Side-chain changes in a nanobody modelled against a bacterial HD domain-containing protein

Target, the HD domain-containing protein: MTLERAIAIAAEAHAGQKDRAGAPYILHPIRLMIQMDSENAMMAAVLHDVVENSVWTLDDLRKEGFSNEVLNAVDSLTHRDKEGEDYWDYIQRTKSDPIAIKVKLADLEDNLNPDRLNEVTEKDEKRFDRYRKAQEMLL

Starting nanobody (VHH): QVQLQESGGGLVQAGGSLRLSCAASGSVSSIVAMGWYRQAPGKQREFVAISVRSDPDYAGSVKGRFTISRDNAKNTVYLQMNSLEPEDTAVYYCNVVLRFSDYWGQGTQVTVSA

Folding the sequences together gives this model.
């Protein structure tokens, strides 16, 4: 409902999670949030991985009182990997929501930042190629 | 800031066609995407079509009937709507996406009579 509540949920949901360089995972959604220029986009950015990477559900977020604008964006940003959704179909689905487009572009840019890695492996290079292709689909 | 001017809506009989346009002005040098959304009474706003640099994309319900196009020199997006059905009746909204912000038009009514 408030930006502060969205930040608190994201911090709780990502507690103890680390990125590939060992930094607290919560720093990633925070970096995305501070780039957005509306409260709804900020809330969607900070929450964007909460459903994908925690026990929180969209129904849980709805019960917290987040607007349909925020909930629709988070839904569009949540890859349905457990349901077998193809990554490219997921990227196409993000095009349907204007907040999702902005957040996903920021997400891809942050994930392509080499400073978030200790050592770049062959798997990292393949992941980066996928992210660059996803950028092209959204730009 | 970006200002949007929508036009082209109206009343048409089923099977007919309309062309919507949306011209963006103001700080338009950084537009990422331009698209169309619609909202029928009592329903949530739904995606119709979007023009990004690489490929357009469409909602399944309009694919093959609607065509989005974009004139980048004029910062204008168009929606050609063919084979209109009463179910296409809605307010159609233009949306323009920049890197960190997006803007909505005021909407234009499309009414398709049986």
């Amino acid at each position: 409902m408030t930006l502060e509540r969205a930040i608190a949920i994201a911090a709780e949901a990502h507690a103890g999670q680390k990125d590939r360089a060992g930094a607290p995972y919560i720093l990633h959604p925070i970096r995305l949030m501070i780039q957005m220029d509306s409260e709804n986009a900020m809330m969607a950015a900070v929450l964007h991985d909460v459903v994908e990477n925690s026990v929180w559900t969209l129904d849980d977020l709805r019960k917290e009182g987040f607007s349909n604008e925020v909930l629709n964006a988070v839904d569009s940003l949540t890859h349905r990997d457990k349901e077998g959704e193809d990554y490219w179909d997921y990227i196409q689905r993000t095009k349907s929501d204007p907040i999702a487009i902005k957040v996903k572009l920021a997400d891809l840019e942050d994930n392509l930042n080499p400073d978030r890695l200790n050592e770049v492996t062959e798997k990292d290079e393949k992941r980066f190629d996928r992210y660059r292709k996803a950028q092209e689909m959204l730009l | 800031q970006v200002q949007l001017q929508e036009s082209g809506g109206g009343l048409v009989q089923a099977g007919g066609s309309l062309r919507l346009s949306c011209a963006a002005s103001g700080s338009v040098s950084s537009i990422v995407a331009m698209g169309w959304y619609r909202q029928a009474p009592g329903k949530q706003r739904e995606f119709v079509a979007i023009s990004v640099r690489s490929d357009p994309d469409y909602a399944g319900s309009v694919k093959g009937r609607f065509t989005i196009s974009r004139d980048n020199a004029k910062n204008t997006v168009y929606l050609q709507m063919n084979s209109l059905e009463p179910e296409d009746t809605a307010v159609y909204y233009c949306n323009v996406v920049l890197r960190f912000s997006d803007y909505w038009g005021q909407g234009t009514q499309v009414t398709v009579s049986a």

The site was largely helical. Target Ser96 and Pro98 lay against the binder's framework, while CDR3 covered target Pro98, Ile101 and Lys102 and reached Gln35, Asp37 and Glu109. CDR2 met target Lys95 and the C-terminal stretch from Glu136 to Leu139. All structures and binding outcomes here came from prediction, not experiment. Residues are numbered sequentially along each chain, without an antibody scheme, and changes always refer to the binder. Each candidate was made from and compared with the running best, initially the starting nanobody.

1. Val32Trp/Val97Ile was predicted to diminish binding greatly. Val32 in CDR1 had grazed target Leu105, Leu138 and Leu139, and Val97 in CDR3 had sat against target Pro98, Ile101 and Lys102. Both replacements were larger and may have crowded this mostly nonpolar surface, but the candidate could not be placed reliably.

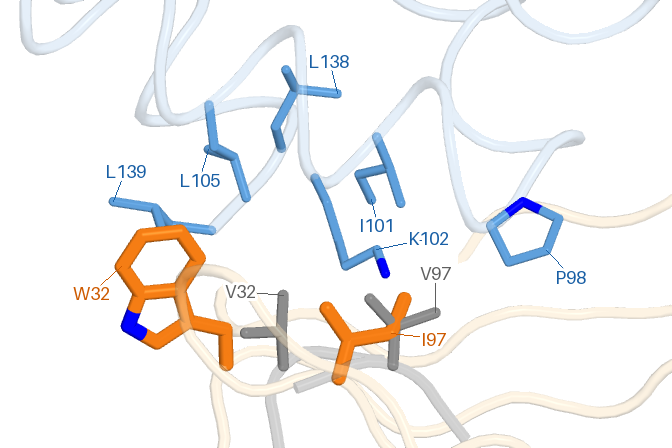
Val32Trp/Val97Ile near target Pro98, Ile101, Leu105 and Leu138, with old side chains gray, new ones orange and target residues blue. These views use one predicted model apiece and draw its polar contacts as dashes; only those that persist from model to model count as bonds in the text.

2. With Asn95Tyr/Phe100Asn/Asp102Phe, predicted binding was far weaker, and the binding mode was uncertain. In CDR3, Asn95 and Asp102 had contacted target Pro98, while Phe100 had rested on target Gln35. Phenylalanine could not keep the salt bridge from Asp102 to target Lys102, one plausible cost among these changes.

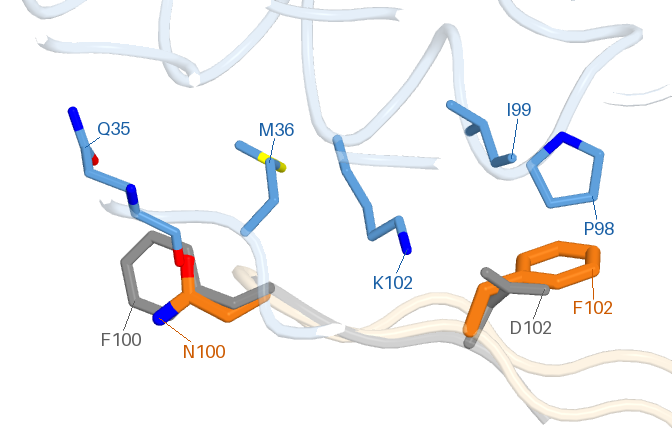
Asp102Phe and Phe100Asn laid onto the earlier design's pose, near target Gln35, Pro98 and Lys102.

3. Arg53Glu/Phe100Trp was much less likely to bind, by the model. Arg53 in CDR2 and Phe100 had formed backbone hydrogen bonds with target Leu139 and Asp37, respectively. A negative charge near the target's C-terminus or a larger ring beside target Gln35 might have disturbed them, though no dependable complex emerged.

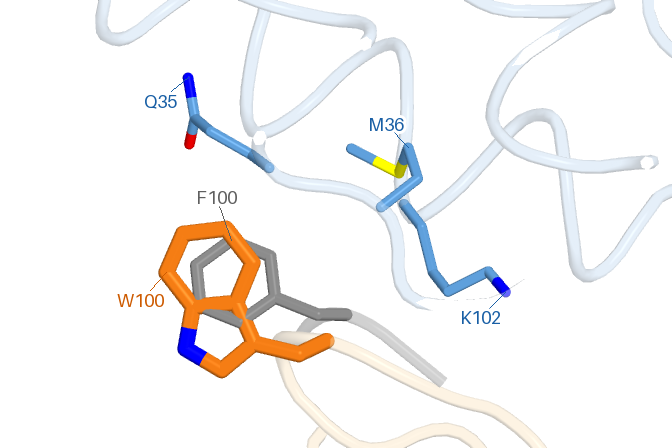
Phe100Trp laid onto the earlier design's pose, near target Gln35, Met36 and Lys102.

4. Ser54Phe/Asp57Glu, both in CDR2, was predicted to be very harmful. Ser54 had hydrogen-bonded to the backbone of target Glu136, Met137 and Leu139, whereas Asp57 had only brushed target Gln92 and Lys95. Losing the small hydroxyl side chain may have mattered, but the new contacts were unresolved.

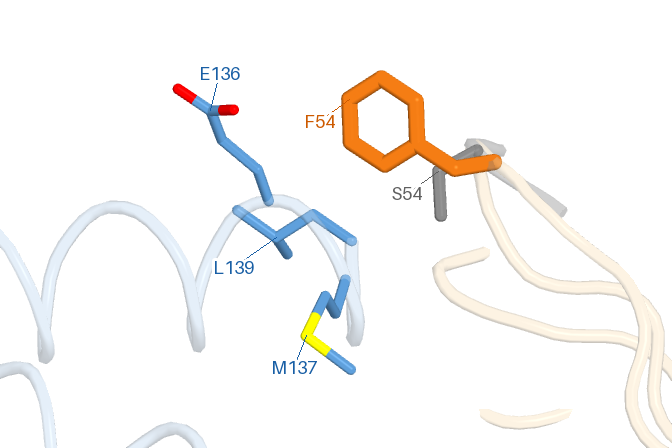
Ser54Phe beside target Glu136, Met137 and Leu139.

5. Asp57Trp/Ser101Gly was predicted to bind far more weakly and lacked a credible placement. Asp57 had been peripheral, as had Ser101 in CDR3, near target Asp37 and Lys102. Such light contacts did not explain the size of the loss.

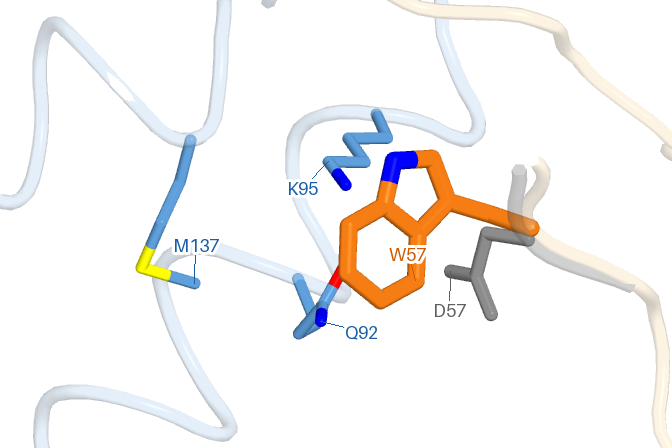
Asp57Trp laid onto the earlier design's pose, near target Gln92, Lys95 and Met137.

6. Predicted binding was also much weaker for Val97Ile/Ser101Glu, whose orientation remained uncertain. Isoleucine added bulk where valine had already met target Pro98, Ile101 and Lys102, and glutamate brought negative charge near target Asp37. Both candidates containing Val97Ile fared poorly, suggesting limited room, although that change was never tested alone.

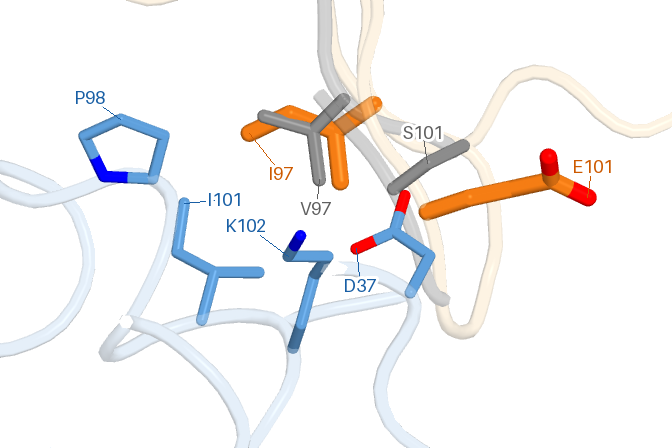
Val97Ile/Ser101Glu near target Asp37, Pro98, Ile101 and Lys102.

7. Val32Thr/Arg99Ala was predicted to diminish binding sharply. Alanine could not reproduce the salt bridge from Arg99 in CDR3 to target Glu109, and threonine put a hydroxyl near the target leucines. Either might have contributed; no reliable structure distinguished them.

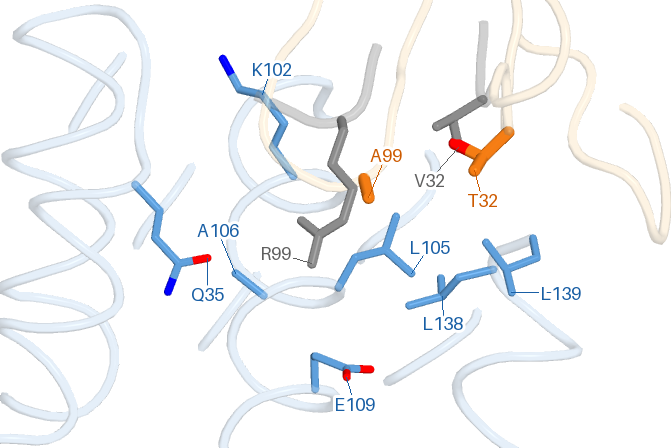
Val32Thr/Arg99Ala near target Leu105, Glu109, Leu138 and Leu139.

8. By the model, Ser54Glu/Asn95Thr/Arg99His was far less likely to bind, and it settled into no clear arrangement. The changes altered the hydrogen-bonding serine of CDR2 and a contact with target Pro98. Histidine, shorter than arginine and mostly neutral, was probably also a poor partner for target Glu109.

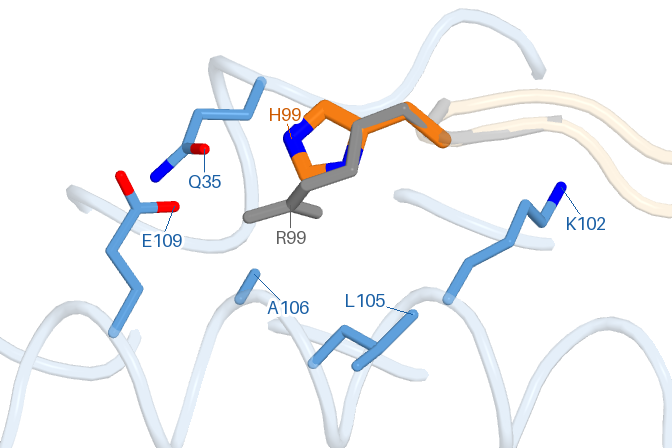
Arg99His laid onto the earlier design's pose, near target Lys102, Leu105 and Glu109.

9. Val52Thr/Arg53Gly/Phe100Arg was predicted to boost binding and became the running best. In CDR2, Val52 had contacted target Leu138, whereas Thr52 lay against target Lys95, to which binder Ser54 gained a hydrogen bond. Gly53 and Arg100 kept the backbone hydrogen bonds to target Leu139 and Asp37, but gave up packing against Leu139 and Gln35, respectively. The original side chains were thus not needed for those bonds. Glycine may have let CDR2 settle differently, though no single change could be credited.

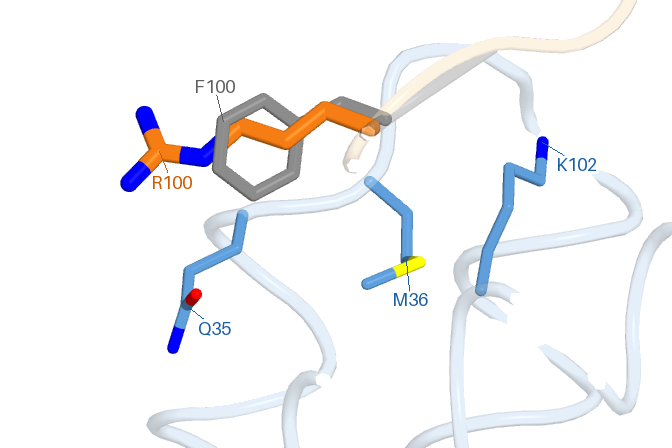
Phe100Arg near target Gln35, Met36 and Lys102.

10. Asp57Ser/Asn95Met/Ser101Tyr was predicted to bind much more weakly than candidate 9. Of the replaced residues, only Asn95 had made substantial contact, with target Pro98. A longer side chain there, or a ring near target Asp37 and Lys102, might have obstructed the approach, but the modelled complex was too uncertain to tell.

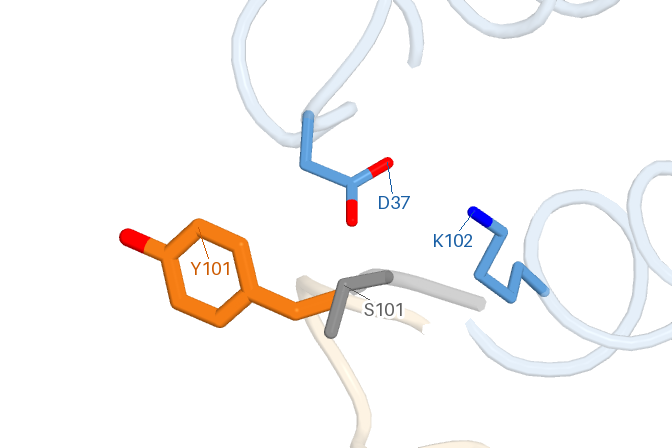
Ser101Tyr near target Asp37 and Lys102.

11. For Asn95Tyr/Ser101His, predicted binding was far weaker, with no trustworthy placement. Rings replaced small polar side chains beside target Pro98 and near target Asp37. Tyrosine, threonine and methionine at binder position 95 had all appeared in poor candidates, hinting that asparagine's particular shape and polarity suited it, although other changes always accompanied them.

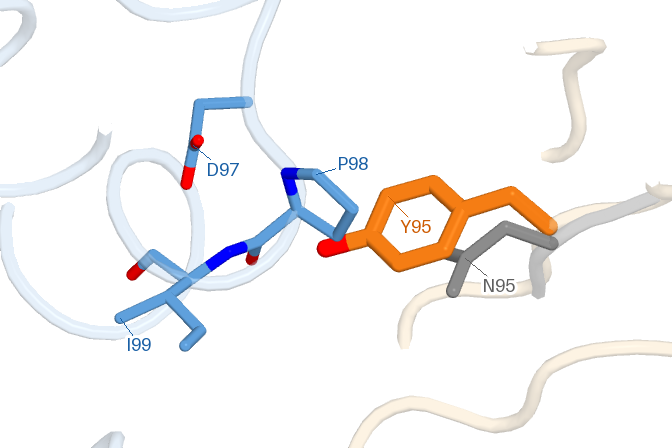
Asn95Tyr laid onto the earlier design's pose, near target Asp97, Pro98 and Ile99.

12. Thr52Ile/Leu98Gln was predicted to bind far more tightly and became the running best. Ile52 kept threonine's contact with target Lys95 and also reached target Ile101 and Leu138, plausibly filling a nonpolar gap. Gln98 in CDR3, like leucine, only skimmed target Lys102. Framework Tyr37 gained a hydrogen bond to the backbone of target Ser96, while binder Ser54 lost those to target Lys95 and the Met137 backbone. The contacts pointed to Ile52, but the two changes were not separated.

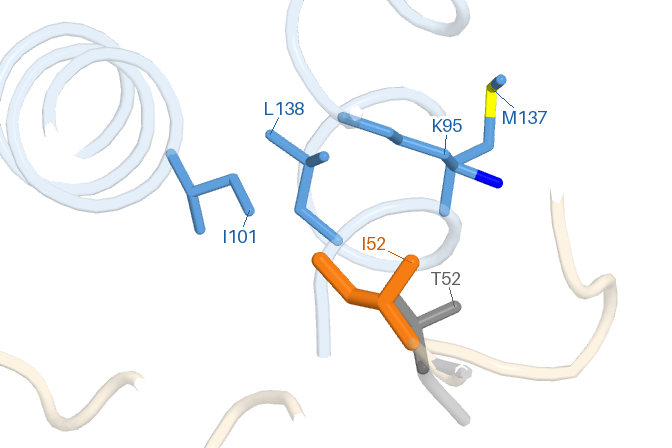
Thr52Ile among target Lys95, Ile101, Met137 and Leu138.

13. Gln98Leu/Arg100Leu was predicted to be harmful relative to candidate 12. In that design, Arg100 had lain against target Gln35 and Asp37, hydrogen-bonded to the backbone of both, and formed a salt bridge with Asp37. Leu100 made only glancing contact, while position 98 remained marginal. Loss of the arginine's polar interactions was the likelier cause, though an effect of the reversion could not be excluded.

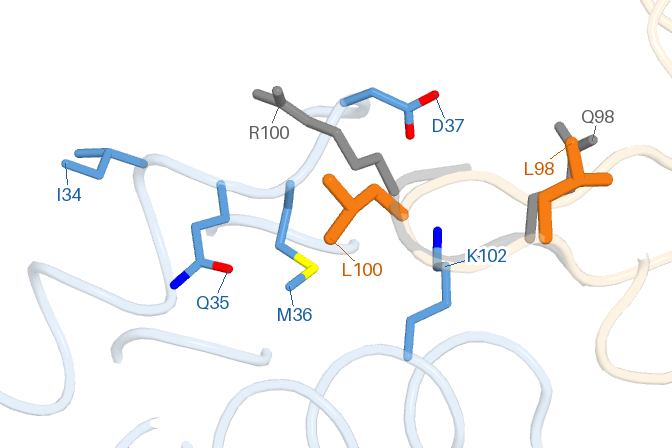
Arg100Leu and Gln98Leu near target Gln35, Met36, Asp37 and Lys102.

14. Ile50Tyr/Ile52Glu/Asp57Leu was far less likely to bind, by the model, and its contacts could not be assigned. Ile50 in CDR2 and Asp57 had been at the fringe of the interface. Glutamate at position 52 put a charge where isoleucine had met target Ile101 and Leu138, probably an unfavorable exchange despite the nearby target Lys95.

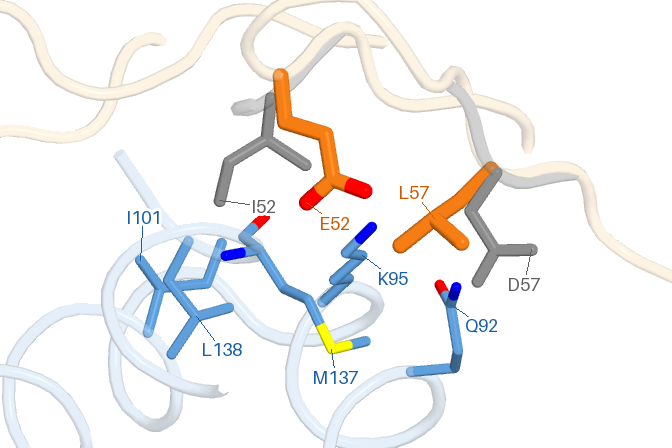
Ile52Glu and Asp57Leu laid onto the earlier design's pose, near target Gln92, Lys95, Ile101 and Leu138.

15. Ile52Arg/Val97Ala/Asp102Ala was predicted to diminish binding severely, leaving no convincing complex. It brought a positive charge beside target Lys95, shortened the side chain covering target Pro98 and Ile101, and removed the salt-bridge partner of target Lys102. Any of these could have contributed.

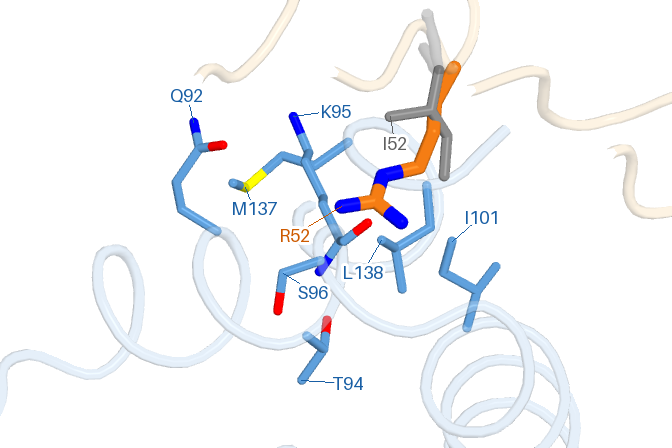
Ile52Arg laid onto the earlier design's pose, near target Lys95, Ile101 and Leu138.

16. With Ile50Pro/Ile52Leu/Ser101Arg, predicted binding was much weaker and the geometry unresolved. Leucine preserved nonpolar character near target Ile101 and Leu138 but branched differently. Proline may have distorted the start of CDR2, and Arg101 added positive charge near target Lys102, so leucine's own effect remained unknown.

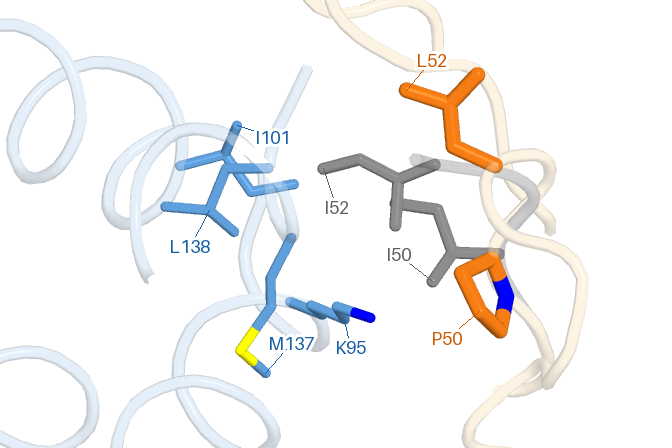
Ile52Leu and Ile50Pro laid onto the earlier design's pose, near target Lys95, Ile101, Met137 and Leu138.

Candidate 12 was the best overall, differing from the start by Val52Ile/Arg53Gly/Leu98Gln/Phe100Arg. Its interface was modelled with confidence, and its predicted binding was far stronger than the starting nanobody's.

Final sequence: QVQLQESGGGLVQAGGSLRLSCAASGSVSSIVAMGWYRQAPGKQREFVAISIGSDPDYAGSVKGRFTISRDNAKNTVYLQMNSLEPEDTAVYYCNVVQRRSDYWGQGTQVTVSA

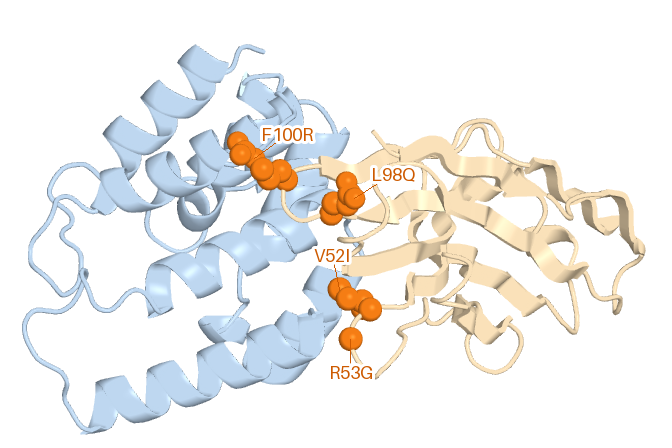
The whole final complex, with the target pale blue, the binder pale orange and side chains that differ from the start as orange spheres.

Overall, the predictions favored a close-fitting, largely nonpolar center bordered by charge pairs. Binder Ile52 supplied a branched aliphatic side chain against target Lys95, Ile101 and Leu138, and binder Val97 a compact one against target Pro98, Ile101 and Lys102. Binder Tyr37, Phe47, Asn95 and Trp104 enclosed target Ser96 and Pro98, and binder Val32 met target Leu105. Around these, binder Arg99, Arg100 and Asp102 paired with target Glu109, Asp37 and Lys102, respectively. Binder positions 53 and 98 accommodated glycine and glutamine.

The predictions argued against charge at binder position 52, resizing Val97, replacing Asn95 and removing the salt-bridging side chains. Candidates that altered Ser54 or the lightly engaged Asp57 and Ser101 also fared poorly. Because every candidate combined changes, these preferences remained inferences about individual positions.